User: Which surface does the binder cover in this pair? The target is a carboxymuconolactone decarboxylase family protein from a Verrucomicrobiota bacterium, possibly a single domain of it.

Target: MEQSKVNQLLGPALKSLYDIEGHLRKTTLEPALRELIKLRVSQINGCAYCIIYHRRDALKLGVAERRIHLLNAWREASESEYSERERAALAWAEAVTLISQHHLPDDVYAEAGRVFSEQELVDLNLAVMSINSWNRLSIAFRYEPERD

Starting 90-residue minibinder: SPKLTARDKRELRRMAREIFDNFVGDDDDDDGDDDDDALDAAFEDALDAILEDKDPEEVKAAIRKRLDSEIANFLIWMIDLAEGMRRANQ

The two are predicted to dock like this:
């Protein structure tokens, strides 16, 4: 189904997803971190539309192209590529995205709690929930990634 | 072609302004920089084009060039809402 048709049929209901995004933009989670989360979750879910979309935004924010290329292998990359904060967020994002497999492992929770405040941890989880929702919408209705 | 009613335009403007303000932070943390003024102008230009029923492909292209992807995506959704309202007015 064409994206424009989906938008017309959902109508104002999509406002709720945009309101969540508006909240996330006002949090203390830095914009580059939020884009890395969106990219990594989109890679796990296989959302081509969202990968192209958030690659463009990450580049505009000054995320080095090397870091975007290495993102699906962030566990193997050195801490010079991803900060302690970024690694804790990526681990959280993977666990929540794949929640039916292992839930949220205790070590992932503990590391996130060491790095993020309580407010930031709840906002991080909301960011992961949000991108997963966008991925599900885009994949279910076969949104095509934009050219170039 | 069917047109948006005055009520339709008011609803779209109110919704679009609310979402945009949430995206850019309409608070006292604003530096008052030229970037904020340019961003608001780009948003208003796009919204005016949407409400004036300009060619949707030209509007989408302009939006994608001037605005970040999240703002662009919600404005593209506004284009589709406006089209749905026009069809309902037939």

Expert: It covers a mostly helical surface, running from target S4 through K15 and Y18 to K26, with K38, Y53 and D57 alongside. The binder meets it chiefly with its first and fourth helices. All structures here are models, and every verdict on binding is a prediction from them, not a measurement.

User: What do M15L and W77Y do to the starting binder?

Expert: Together they are predicted to improve binding. In helix 1, leucine rests against target K15 as methionine did. In helix 4, tyrosine gives up tryptophan's contacts with target P12 and the K15 side chain but stays against N7, G11, L14 and Y18. It hydrogen-bonds to the backbone of both G11 and K15, where tryptophan reached only G11. A ring tipped with a hydroxyl may suit this exposed backbone, though leucine could also contribute. This design becomes the running best.

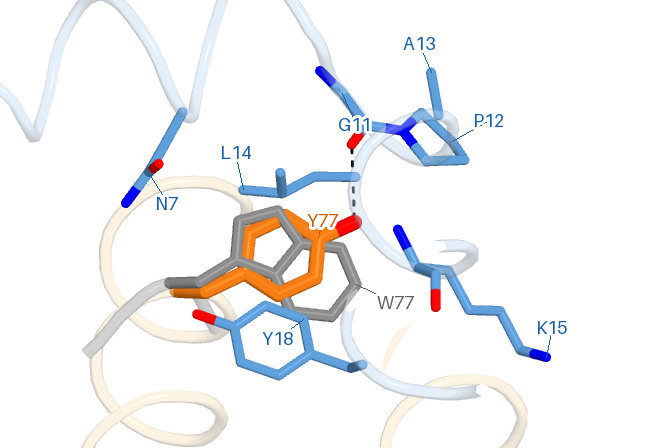
Binder mutation W77Y near target G11, L14, K15 and Y18, with the old side chain gray, the new one orange and target residues blue. Throughout, dashed lines are the polar contacts of just the one model drawn; the description keeps to bonds found in a majority of the models.

User: What if L15P and N73S are added?

Expert: The pair is predicted to impair binding. Proline still touches target K15, and serine keeps asparagine's contacts with target Y18 and Y53 while adding a hydrogen bond to Y18. However, proline lacks the backbone NH a helix needs, and distortion of helix 1 could explain why binder E18, N22 and F23 each lose a contact. Neither mutation is kept.

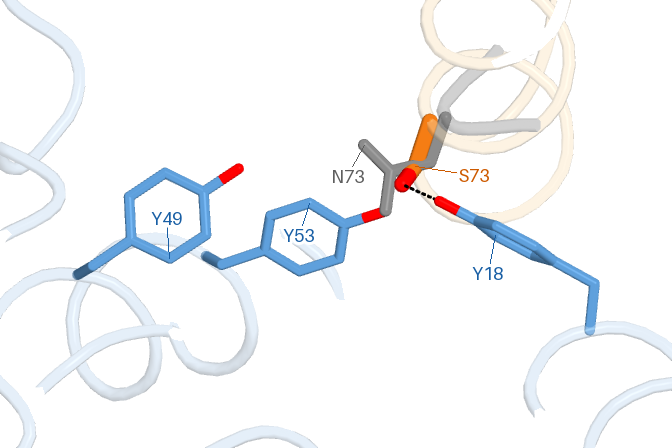
Binder mutation N73S beside target Y18, Y49 and Y53.

User: How about F74M with E83G?

Expert: These are predicted to impair binding severely. Methionine replaces the ring against target Y18, and position 83 only grazes target Q8 either way. Binder I19 and N22 lose contacts. A flexible methionine may fit poorly, or glycine may loosen helix 4, so the running best stays.

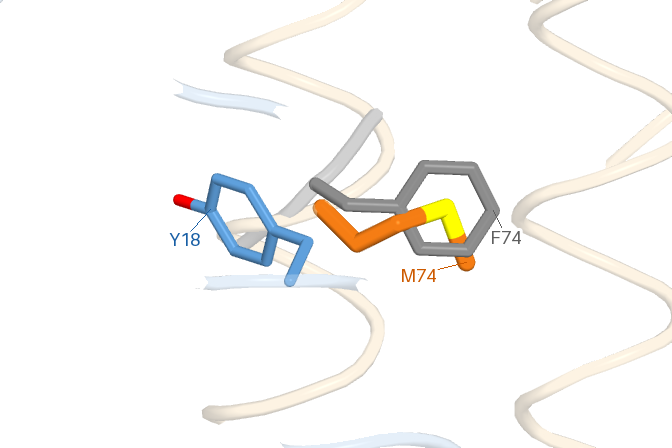
Binder mutation F74M next to target Y18.

User: And L15W, N22F and L81T together?

Expert: The prediction is greatly impaired binding. Tryptophan reaches target P12 as well as K15. Phenylalanine lies against target G22 and K26 but cannot make asparagine's side-chain hydrogen bonds, and the bond to the target D19 backbone disappears. In helix 4, threonine largely withdraws from target G11, which leucine covered. Extra bulk apparently fails to repay those losses, and all three are dropped.

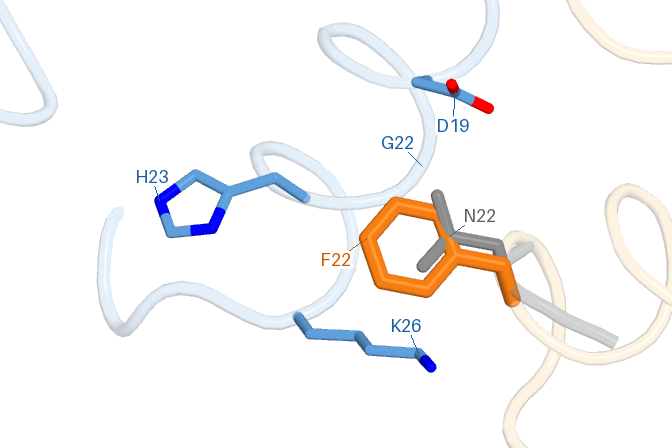
Binder mutation N22F among target D19, G22, H23 and K26.

User: What happens with L81Y and E83H?

Expert: This design is predicted to impair binding and is set aside. Tyrosine extends leucine's contact from target G11 to P12, while histidine, like glutamate, hardly meets target Q8. Binder D80 loses a backbone hydrogen bond to Q8, perhaps because the larger ring shifts the helix.

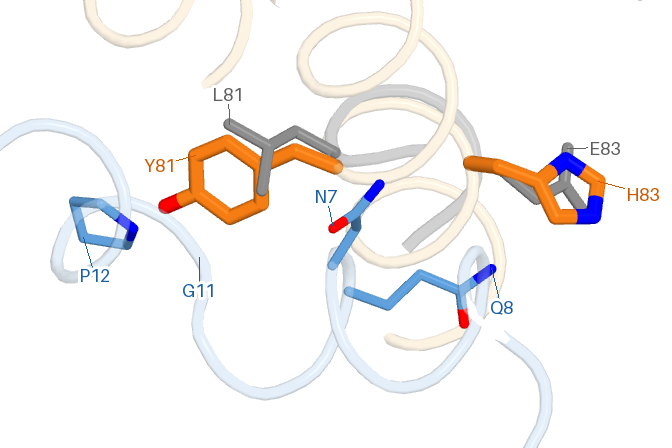
Binder mutations L81Y and E83H facing target N7, Q8, G11 and P12.

User: Next, Y77R with L81M?

Expert: They are predicted to impair binding drastically, and the binder has no reliable modeled placement. The new contacts are therefore unknown. Arginine removes the ring that spanned target N7 to Y18 and would put positive charge near target K15, making it a likelier cause than the mild change over target G11. Both are discarded.

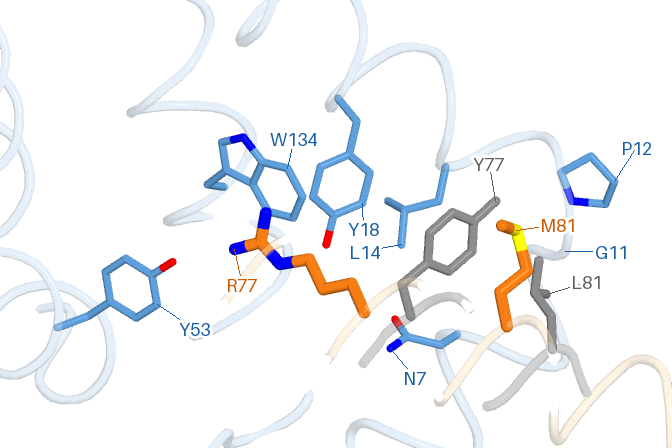
Binder mutations Y77R and L81M, laid onto the earlier design's pose, near target G11, L14 and Y18.

User: What about I19D and Y77T?

Expert: Here too, binding is predicted to be heavily impaired, with no dependable docking position. Aspartate puts a charge where isoleucine lay against target K15 and Y18, and threonine is probably too short to replace tyrosine's hydrogen bonds and broad contact. Either could be responsible, and the running best is unchanged.

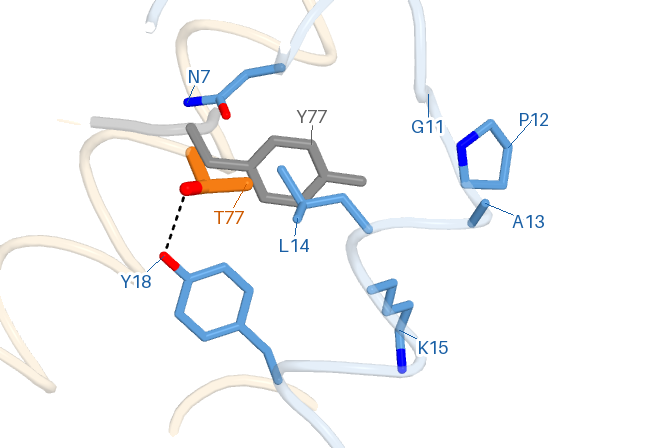
Binder mutation Y77T by target N7, G11, L14, K15 and Y18.

User: How do F23A, D68N and L81M fare?

Expert: The trio is predicted to impair binding sharply. In helix 1, alanine keeps a backbone hydrogen bond to target R25 but loses the ring's coverage of Y18, E21, G22 and R25. In the loop before helix 4, neutral asparagine gives up aspartate's salt bridge to R25. Methionine adds contact with target P12, apparently too little compensation. None carries forward.

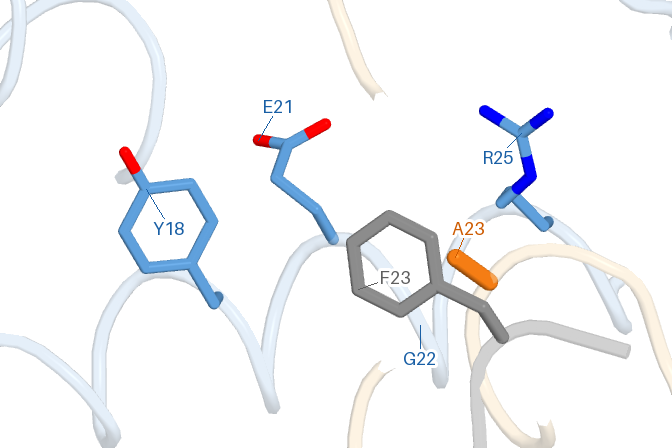
Binder mutation F23A opposite target Y18, E21, G22 and R25.

User: And N22S, L67F and F74A?

Expert: This combination is predicted to improve binding. Serine drops asparagine's contacts with target D19 and G22, leaving a backbone hydrogen bond to K26. Loop position 67 has no lasting target contact before or after, and alanine still touches target Y18. Binder Y77, L81 and E83 gain contacts with target K15, P12 and Q8, respectively, though I19, F23 and E70 each lose one. Smaller side chains may let helix 4 settle closer, but no single mutation can be credited. All three join the running best.

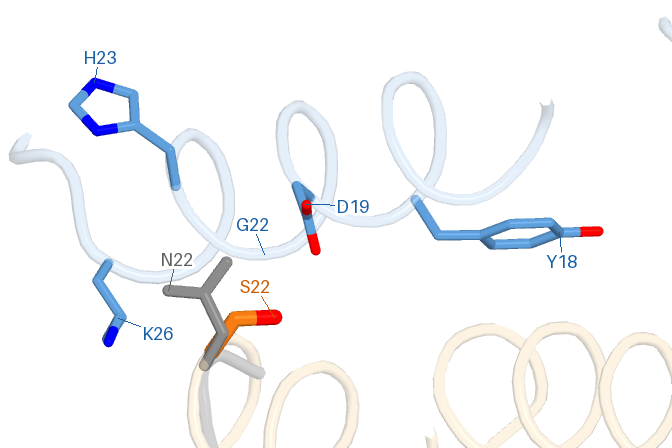
Binder mutation N22S near target D19, G22 and K26.

User: From there, what do F23L, V59I and A74M do?

Expert: They are predicted to impair binding, so none stays. Leucine retains target E21 and R25 but no longer covers G22. Position 59, in helix 3, remains off the interface. Methionine still meets target Y18 and adds a backbone hydrogen bond there, yet binder S69 and Y77 each lose a hydrogen bond, suggesting that helix 4 sits less well.

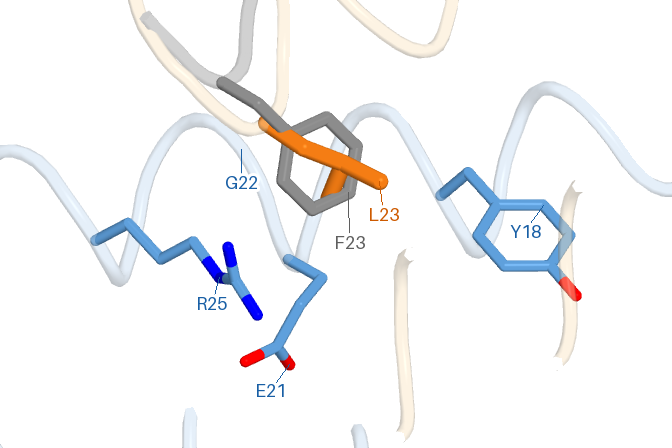
Binder mutation F23L against target Y18, E21, G22 and R25.

User: What about A74M paired with D68G?

Expert: Impaired binding is the prediction, and the pair is dropped. Glycine loses the salt bridge to target R25, and binder I71 also leaves that arginine. Methionine touches target Y18 just as alanine does, so its extra length seems to offer little in return.

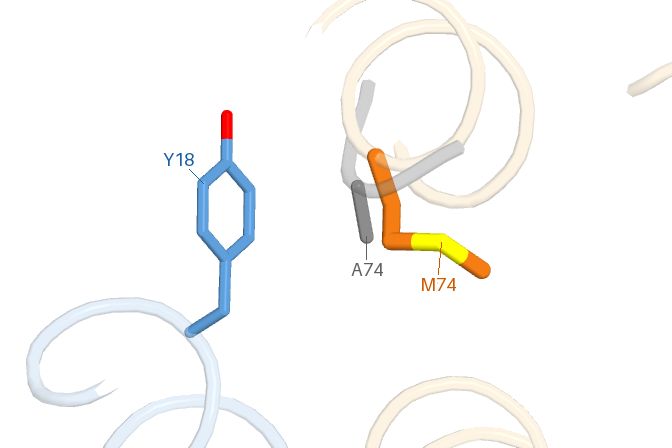
Binder mutation A74M beside target Y18.

User: And F23L with K65R?

Expert: These mutations are also predicted to impair binding and are not kept. Arginine in helix 3 merely brushes target K60, where lysine had no regular contact. Leucine again leaves target G22 uncovered. Glycine has no side chain, so a flat ring may lie over it better than a branched one can.

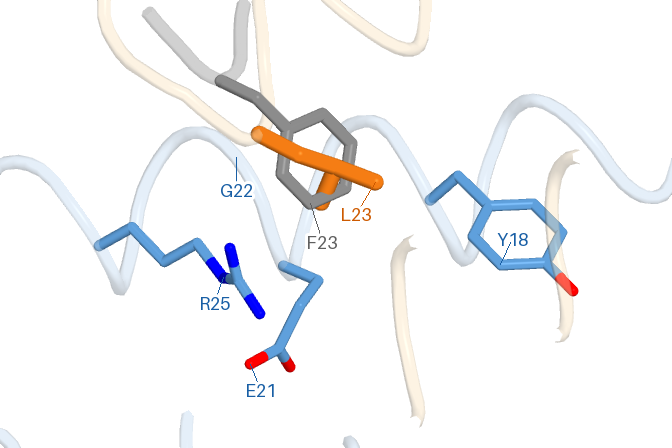
Binder mutation F23L with target E21, G22 and R25.

User: What comes of K3P and N73G?

Expert: Binding is predicted to be impaired, leaving the running best in place. Position 3 is in a loop away from the interface. Asparagine 73 only skims target Q3, Y18 and Y53, and glycine makes a backbone hydrogen bond to Y18. Still, binder L81 and E83 lose contact with target P12 and Q8, possibly because glycine makes helix 4 more flexible.

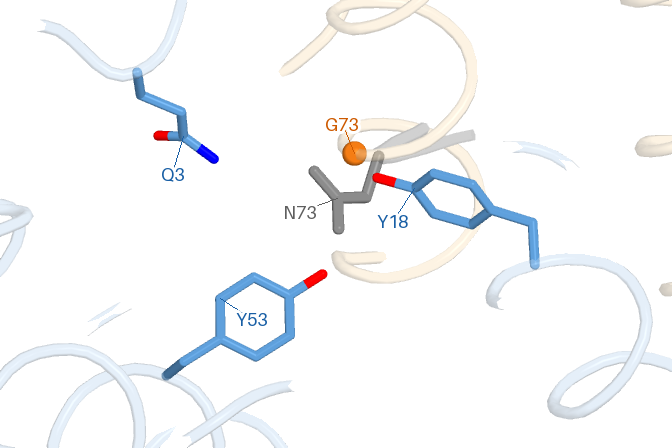
Binder mutation N73G among target Q3, Y18 and Y53.

User: How about A61R and E70D?

Expert: They are predicted to leave binding about the same. Position 61, in helix 3, stays clear of the target. The shorter aspartate keeps the salt bridge to target R25, loses the one to K38 and gains a hydrogen bond to Y53. It also nears target D57, in addition to the like-charged E21 and E35. These changes may roughly cancel, and the running best stands.

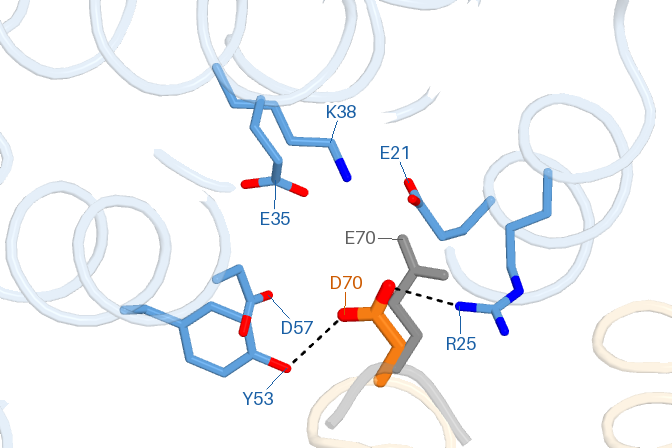
Binder mutation E70D amid target E21, R25, E35, K38, Y53 and D57.

User: And F23M, D29E and D53G?

Expert: The set is predicted to impair binding and is not adopted. Binder loop positions 29 and 53 make no consistent target contact either way. Methionine holds target R25 and reaches Y18 but abandons E21 and G22, again suggesting that this patch prefers a ring.

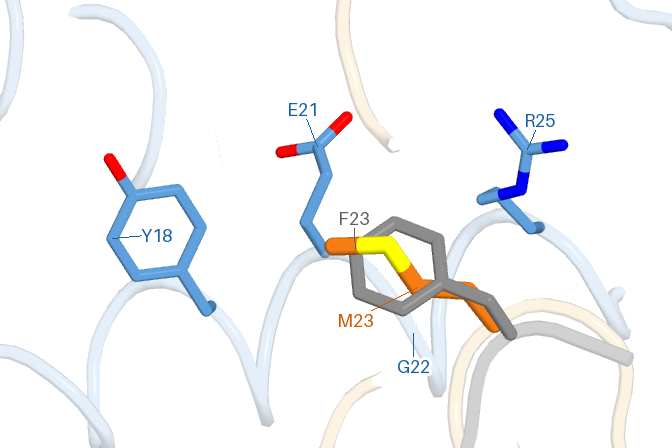
Binder mutation F23M near target Y18, E21, G22 and R25.

User: What do L15Q, E18V and S69E give?

Expert: A design predicted to impair binding greatly. Glutamine and valine both pull away from target K15, ending leucine's nonpolar contact and glutamate's salt bridge. At the start of helix 4, serine's hydrogen bond to target D57 gives way to a negative charge near D57 and E146. Lost attraction and new repulsion probably add up, and all three are rejected.

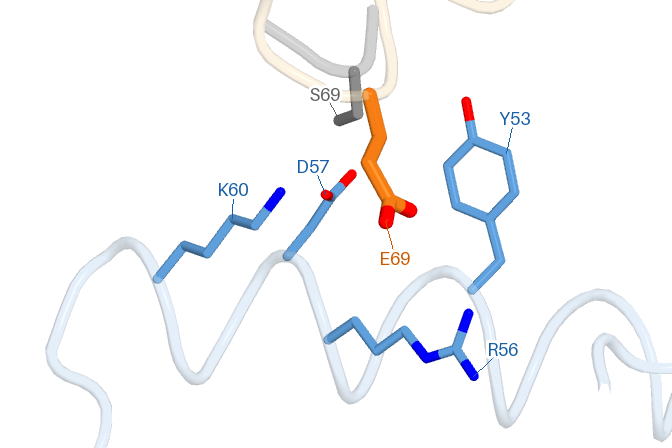
Binder mutation S69E facing target Y53, R56, D57 and K60.

User: What if E70D is combined with N73G?

Expert: That pairing is predicted to impair binding, so it is dropped. Aspartate keeps salt bridges to both target R25 and K38 this time. Glycine again forms a backbone hydrogen bond to target Y18, and again the contacts with P12 and Q8 vanish. Since E70D was tolerated alongside A61R, glycine is the likelier cause.

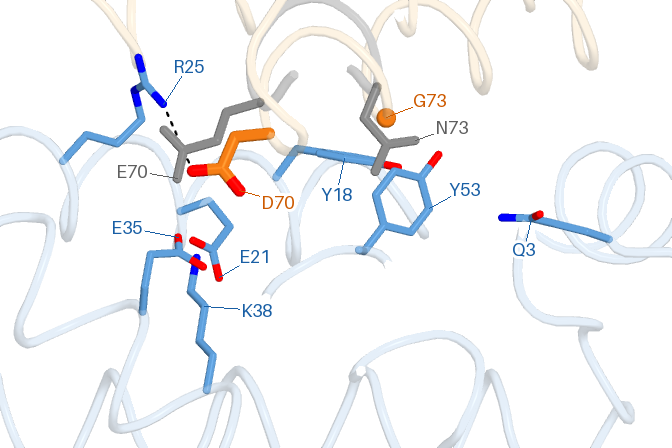
Binder mutations E70D and N73G near target Y18, R25, K38 and Y53.

User: And E70Q with Y77L?

Expert: A large impairment of binding is predicted. Glutamine relieves the like-charge crowding and hydrogen-bonds to target E21 and R25, but forfeits the salt bridges to R25 and K38. Leucine still touches target N7, L14 and Y18, yet loses G11 and K15 along with both hydrogen bonds. Nonpolar contact alone seems insufficient here, though the two effects cannot be separated. Neither mutation is retained.

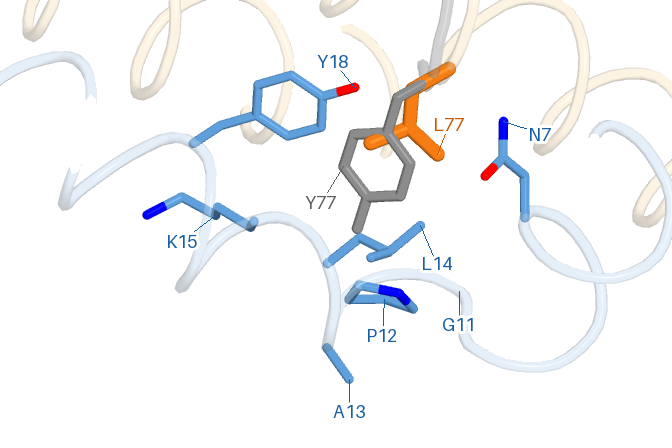
Binder mutation Y77L by target N7, G11, L14, K15 and Y18.

User: Which design comes out best overall?

Expert: The one carrying M15L, N22S, L67F, F74A and W77Y. It is predicted to bind far better than the start, with a confidently modeled interface.

Best design: SPKLTARDKRELRRLAREIFDSFVGDDDDDDGDDDDDALDAAFEDALDAILEDKDPEEVKAAIRKRFDSEIANALIYMIDLAEGMRRANQ

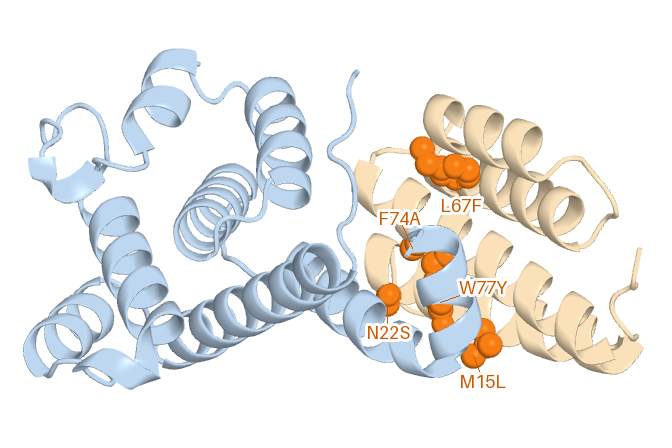
The whole final complex, with the target pale blue, the binder pale orange and side chains that differ from the start as orange spheres.

User: So what does this target want from a binder?

Expert: The mutations all came in groups, so individual preferences are inferences. The predictions favor two aromatic anchors: tyrosine at binder 77, lying along target N7 to Y18 and hydrogen-bonding to its backbone, and phenylalanine at 23, covering target E21, G22 and R25.

Around these, they favor acidic residues at binder 68 and 70 for target R25 and K38, and glutamate at 18 with nonpolar L15 and I19 for target K15. Small side chains suit binder 22 and 74, as does serine at 69, facing target D57. Farther along helix 4, binder D80 hydrogen-bonds to target N7, and leucine at 81 covers G11 and P12.

The predictions argue against replacing either ring with a nonaromatic side chain, removing the salt bridges, bringing negative charge toward target D57 from position 69, using methionine at 74, or putting proline or glycine into the contacting helices.